The binder covers a helical surface of the target, a 14-3-3 domain-containing protein from Pentapetalae, where alanines, leucines and isoleucines lie among polar and acidic side chains. The binder has two helices joined by a loop. All structures and binding effects here are computed estimates that only experiments could confirm.

Target sequence: MIAEFKVGNEHKDAAEDTMIAYKAAQDIALTELAPTHPIRLGLALNFSVFYYEILNASEKACSMAKQAFEEAIAELDTLGEESYKDSTLIMQLLRDNLILWTSDMQVLHFFK

Starting binder, the first incumbent: MSERKRKILEQLEIFQSFLESFLEELDSGDEDKGDGDLSLREVLKKVAKADSEQYDLLVEDDE

Backbone model:
């Protein structure tokens, strides 16, 4: 419980492998899935959390979460009746993270 | 375990559930395209593996 802010050097190589996997998946999901698809939204959610919590790249994390959320909002008509509950759950998580992270950064208010 | 770590674990669990369901649908479907260019199925399997490893590391780090 002493150093929760930092991952050791042995974890750095695993973090890079995780980033490579997420980048590849996100690139294909952006091409093949609608912005409101639960998988596309969930990739952005977890990838942004990875940037924020593991890589300490808070600006990139916010940018990624904001872009995914705004693209989904712009295309809400792509929500299917069978998946909209899943999609909106993840959109809510994205929004919650953005509110928390932007308040912590004191940079901009994304959702006014 | 900190509240930050608990939130991360919860979000990983939520997405892992969606990934597993989606990958099962892709694996059981008749529209499997085989070994073309890097497919969504292949990259999502890598993400699921990475998420599982990250989850295990976070749990082990607590105890």

## Design 1

Binder F15 lies against target I39, G42, L43 and N46, F22 against target H37 and I39, and V43 against target A24, A25 and I28; loop residue D30 has no lasting contact. What does F15Y+F22E+D30G+V43A do?

Result: Predicted binding is far weaker, with no reliable placement of the binder. Added polarity and a smaller side chain may both undermine the nonpolar interface.

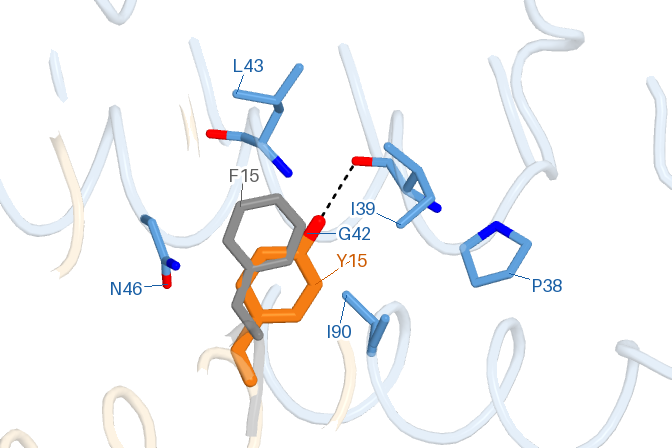
F15Y near target I39, G42, L43 and N46, with the old side chain gray, the new one orange and target residues blue. Throughout, dashed lines are the polar contacts of just the one model drawn; only those that persist from model to model count as bonds in the text.

## Design 2

Binder R4 forms a salt bridge with target E53, L40 meets target I28, and L57 grazes target H11. How does R4A+F15W+L40E+L57I fare?

Result: It scores far below the incumbent and has no dependable pose. The missing salt bridge, a bulkier ring at 15 or the acid at 40 could each contribute.

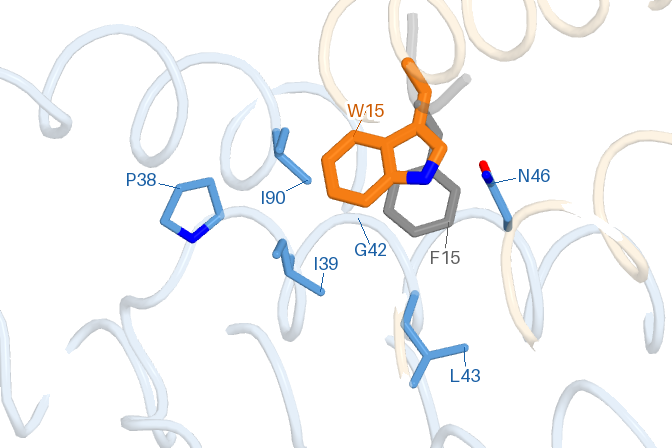
F15W beside target I39, G42, L43 and N46.

## Design 3

Binder L44 rests on target I39 and L43, and F22 also reaches I39. What follows from F22I+L44E?

Result: Predicted binding is weaker. The binder shifts, and both new residues contact only target I39. A carboxylate probably suits this greasy patch poorly.

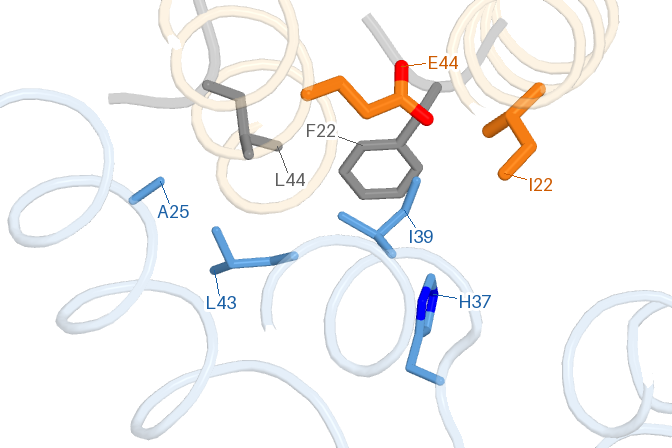
L44E+F22I near target H37, I39 and L43.

## Design 4

Binder L40 contacts target I28, and A50 contacts target T18. What is expected of L40V+A50N?

Result: The pair is predicted to weaken binding greatly, leaving the pose uncertain. Valine shortens the reach, while asparagine may crowd a close approach.

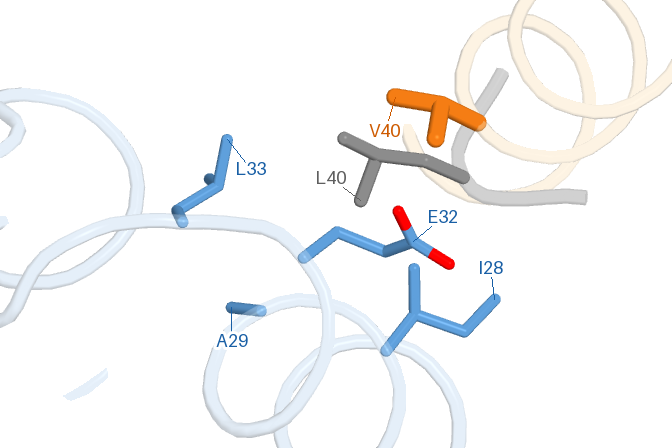
L40V beside target I28, A29, E32 and L33.

## Design 5

Binder L12 grazes target N46, F18 meets target D86 and I90, F22 meets target H37 and I39, and L38 has no regular partner. Where does L12F+F18L+F22M+L38E land?

Result: It scores about level with the incumbent, which stays. In a shifted pose, F12 rests on target N46, L18 keeps D86 and M22 keeps I39. Gains and losses may cancel.

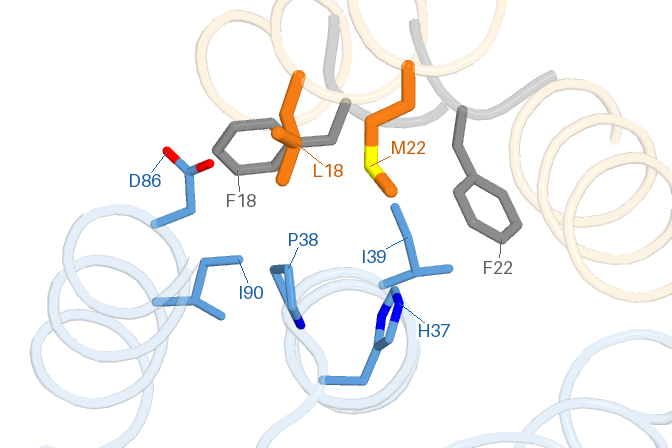
F18L+F22M near target H37, I39, D86 and I90.

## Design 6

Binder D51 hydrogen-bonds to target Y22 and N46, while F22, V43 and L44 cover the patch around target I28 and I39. How does F22I+V43Q+L44M+D51V compare?

Result: It is predicted to bind much more weakly. V51 touches target Y22 but cannot supply those hydrogen bonds, and Q43 puts an amide against nonpolar target A24, A25 and I28. Both are plausible costs.

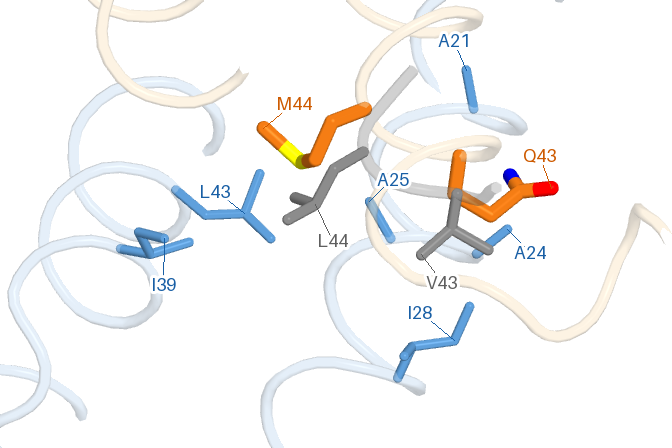
V43Q+L44M near target A24, A25, I28 and L43.

## Design 7

Binder F15 and F18 cover target G42, I90 and their neighbors; K46 and L57 only brush target A21 and H11, respectively. What does F15L+F18V+K46E+L57A change?

Result: The design scores below the incumbent. L15 loses target I39 and L43, while V18 trades target I90 for P38 and I39. Smaller side chains may fill this surface less well.

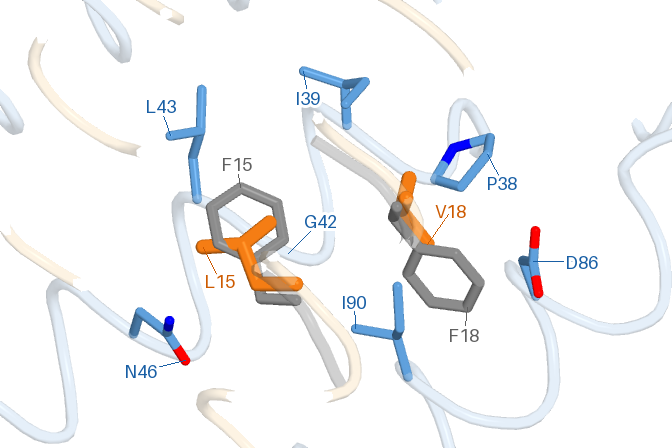
F15L+F18V near target P38, I39, G42 and D86.

## Design 8

The rings of binder F15 and F18 face largely nonpolar target residues, including I39, L43 and I90. What happens with F15Y+F18N?

Result: Predicted binding is far weaker, and no trustworthy pose emerges. Burying a hydroxyl or an amide here is probably costly.

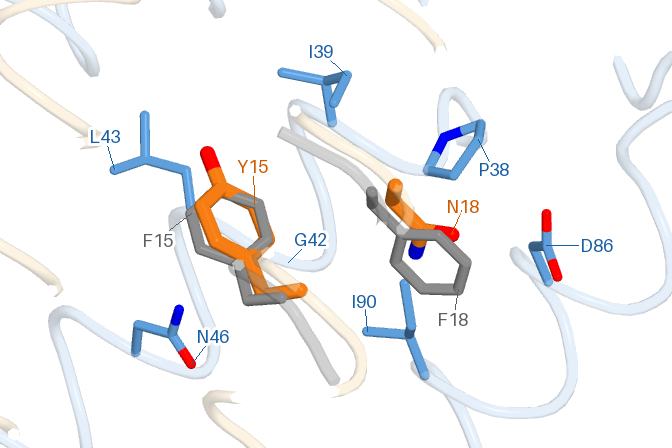
F15Y+F18N near target I39, L43, D86 and I90.

## Design 9

Binder F15 and F22 share target I39, K46 skims target A21, and A50 meets target T18. How does F15L+F22L+K46R+A50V perform?

Result: It scores far below the incumbent, without a settled placement. Losing both rings may loosen the first helix, and branched valine may fit poorly at 50.

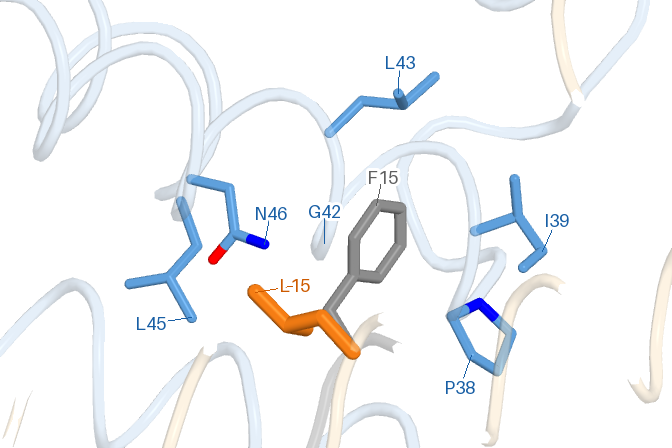
F15L, laid onto the earlier design's pose, near target I39, G42, L43 and N46.

## Design 10

Binder R4 pairs with target E53; S39 lightly touches target I28, Q54 target T18 and I54, and L57 target H11. What comes of R4W+S39Y+Q54I+L57V?

Result: These substitutions are predicted to weaken binding sharply, and the pose is unresolved. Tryptophan cannot keep the salt bridge, though the other changes may matter too.

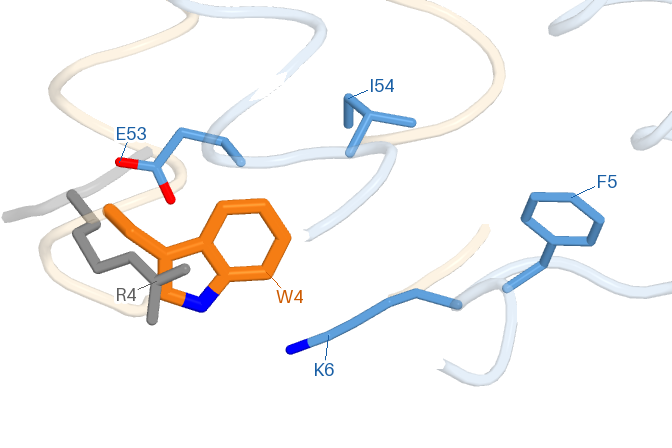
R4W near target F5, K6, E53 and I54.

## Design 11

Binder F22 contacts target H37 and I39, and L44 contacts target I39 and L43. What is the effect of F22M+L44I?

Result: Predicted binding is stronger, making this the incumbent. Both new residues touch target I39, and the binder shifts so that F18 reaches target P38 and I39 and L12 settles on N46. The new seating may explain the gain, although some contacts are lost.

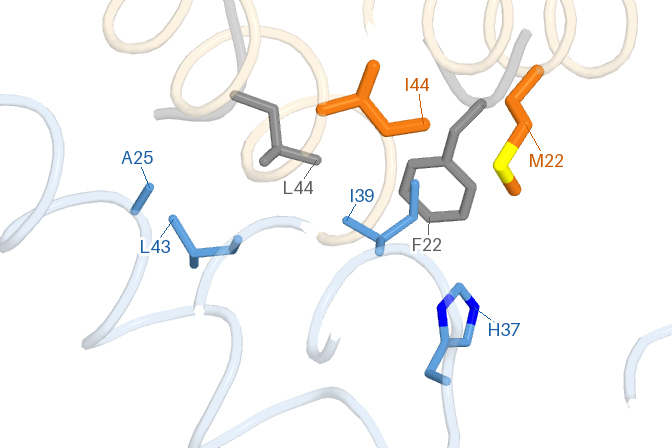
F22M+L44I near target H37, I39 and L43.

## Design 12

Binder S39 now meets target E32, V43 target I28 and A29, and E53 target T18; D61 grazes target I54. How does S39A+V43L+E53L+D61Q compare?

Result: It scores above the incumbent and replaces it. L43 extends to target A25, L33 and I39 as well, and L53 keeps T18, while A39 has no lasting contact. Fuller nonpolar coverage is a likely reason, though no substitution is tested alone.

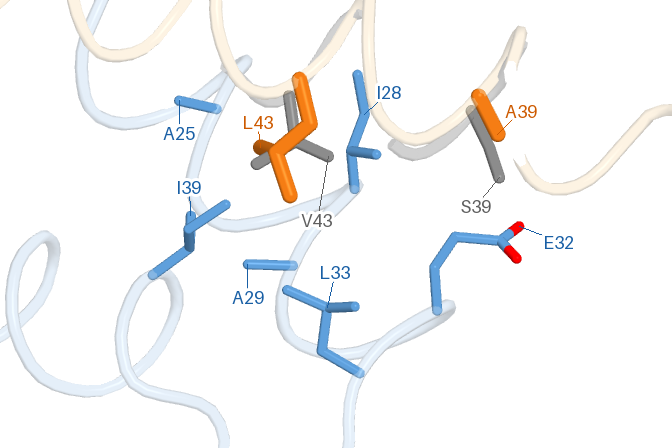
V43L+S39A near target A25, I28, E32, L33 and I39.

## Design 13

Binder V47 touches target L43, and Q54 hydrogen-bonds to target Y22 and the backbone of N46 and F50. What does V47T+Q54W do?

Result: The design is predicted to bind far more weakly. W54 makes broad contact and still bonds to target Y22, but loses the backbone bonds, while T47 hardly reaches target L43. Added bulk apparently cannot offset these losses.

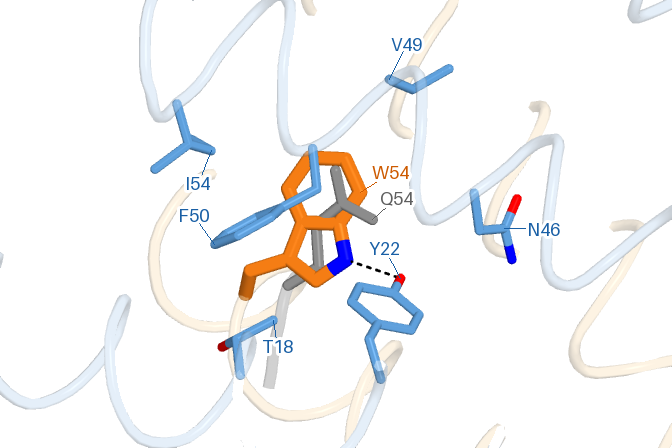
Q54W among target T18, Y22, V49, F50 and I54.

## Design 14

Binder M22 touches target I39, K46 target A25 and I28, and V47 target L43; G36 has no regular partner. What follows from M22Q+G36R+K46L+V47I?

Result: The set is predicted to strengthen binding and becomes the incumbent. R36 forms a salt bridge and a backbone hydrogen bond with target E32, and L46 covers target A21, A24 and A25. Q22 and I47 keep their partners. Matching charge to charge and leucine to alanines probably helps.

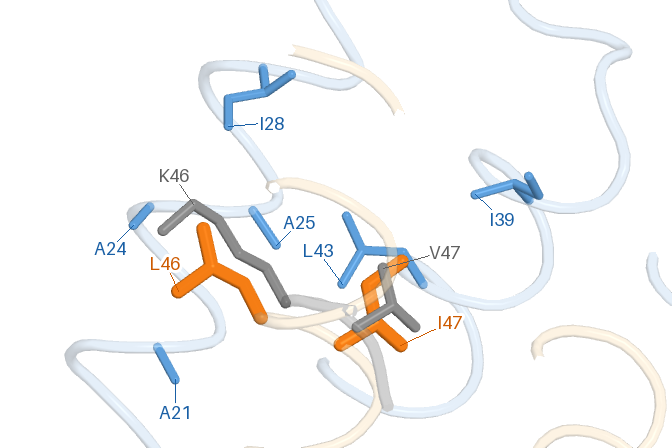
K46L+V47I near target A21, A24, A25 and L43.

## Design 15

Binder L12 rests on target N46, Q22 on target I39 and I47 on target L43, while R36 pairs with target E32. How does L12P+Q22K+R36I+I47A fare?

Result: Predicted binding is much weaker. I36 touches target E32 without the salt bridge, K22 loses contact, and P12 and A47 only skim the target. Proline may also disrupt the first helix.

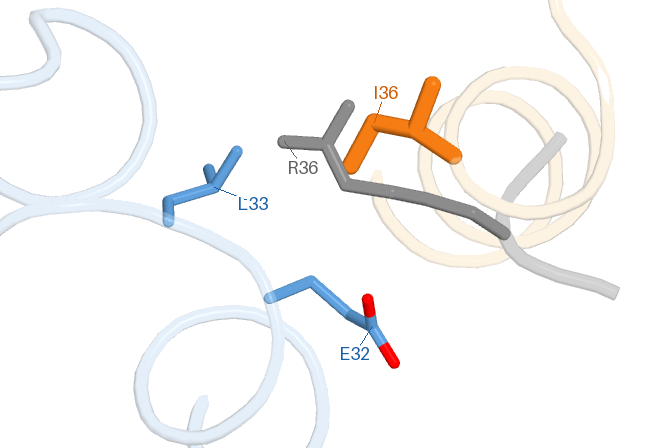
R36I beside target E32 and L33.

## Design 16

Binder F15 covers target I39 and G42, R36 bonds to target E32, E42 meets target I28, and L58 meets target E53 and I54. Where does F15A+R36H+E42Y+L58Y land?

Result: It scores far below the incumbent. Both tyrosines keep their partners, but A15 merely brushes target N46, and H36 hydrogen-bonds to target E32 without a salt bridge. The space left by the ring is a likely cost.

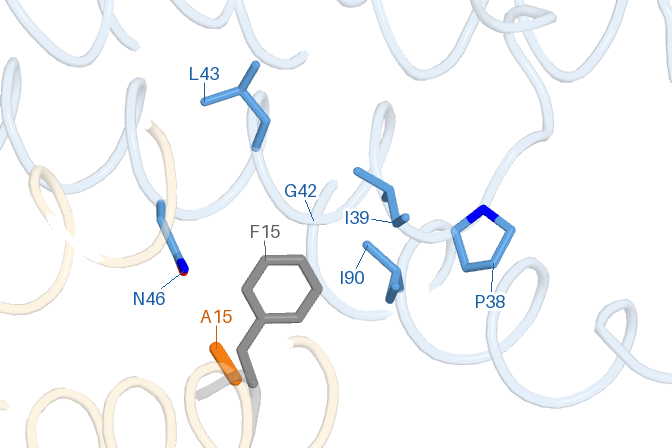
F15A near target I39, G42 and N46.

## Design 17

Binder L46 spans target A21, A24 and A25, and D51 hydrogen-bonds to target Y22 and N46. What is expected of L46S+D51T?

Result: It is predicted to bind more weakly. S46 retains only target A25, and T51 touches target Y22 without either hydrogen bond. Reduced coverage and lost polar pairing may both count.

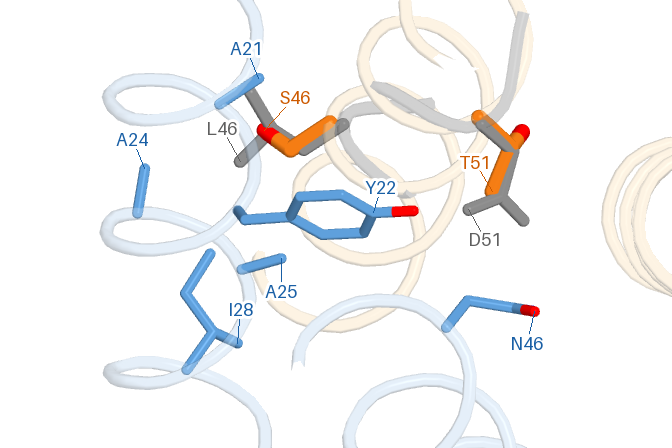
L46S+D51T near target A21, Y22, A25 and N46.

## Design 18

Binder I8 contacts target V49 and E53, F15 target I39 and G42, A50 target A21 and Y22, and L53 target D17 and T18. What does I8L+F15M+A50E+L53F change?

Result: Predicted binding is far weaker. L8 keeps its partners, M15 leaves target I39 for L45, N46 and I90, and F53 only grazes target T18. E50 adds contacts, but may bury a charge in a tight spot.

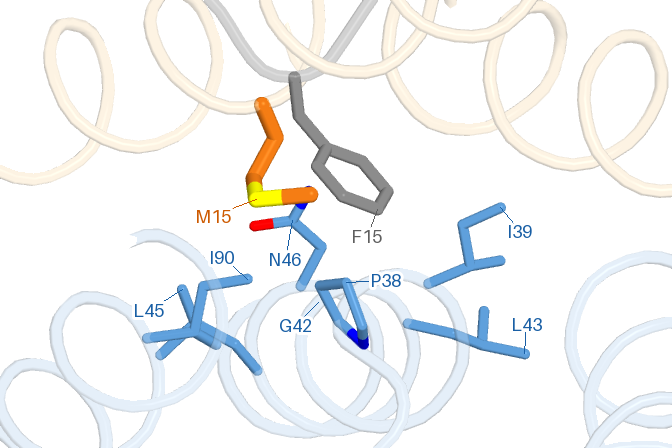
F15M near target G42, L45, N46 and I90.

## Design 19

Binder R36 pairs with target E32, E42 touches target I28, D51 bonds to target Y22 and N46, and L57 covers target H11, A14, A15 and I54. How does R36Q+E42D+D51E+L57V compare?

Result: The design scores below the incumbent. Q36 loses contact, D42 scarcely reaches target I28, E51 keeps only its hydrogen bond to target N46, and V57 retains just target A14 and I54. Conservative changes in length and a lost charge seem to add up.

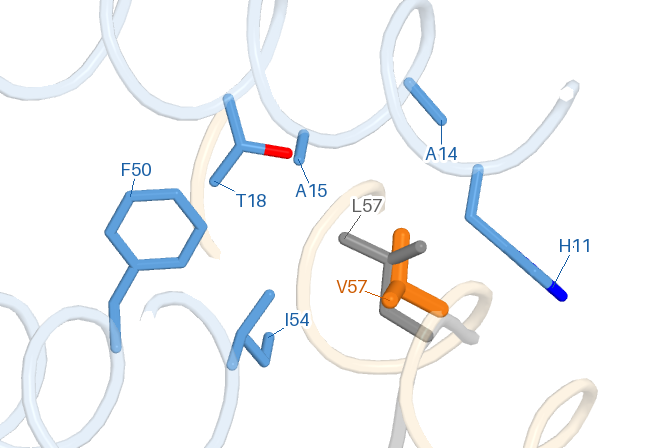
L57V near target H11, A14, A15 and I54.

## What the target favors

Design 14 is the best overall, carrying forward the substitutions of designs 11 and 12. It scores far above the start, with a confidently predicted interface.

Final sequence: MSERKRKILEQLEIFQSFLESQLEELDSGDEDKGDRDLALRELIKLIAKADSLQYDLLVEQDE

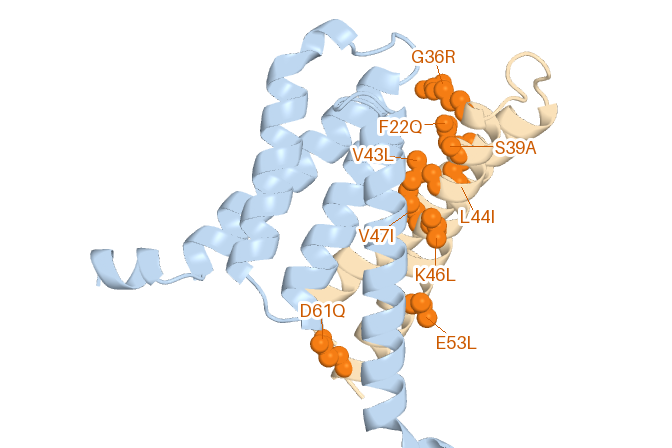
The final complex, with the target pale blue, the binder pale orange and side chains that differ from the start as orange spheres.

Because substitutions came in groups, preferences at single positions remain inferences. The predictions favor aliphatic side chains along the binder's second helix: L43, I44 and I47 on the patch formed by target I28, L33, I39 and L43; L46 over the target's alanines; and L53 and L57 near target T18 and A14. Small A50 suits the close approach to target A21 and Y22. On the first helix, they favor F15 over target I39 and G42, where every design with a replacement scores lower, and a large nonpolar residue at 18. Binder position 22 is more tolerant.

The favored polar anchors are binder R4 and R36, opposite target E53 and E32, and binder D51 and Q54, hydrogen-bonding around target Y22 and N46. The predictions argue against removing these anchors, shrinking the nonpolar side chains, enlarging A50, putting proline in the first helix, or burying charge in the nonpolar center.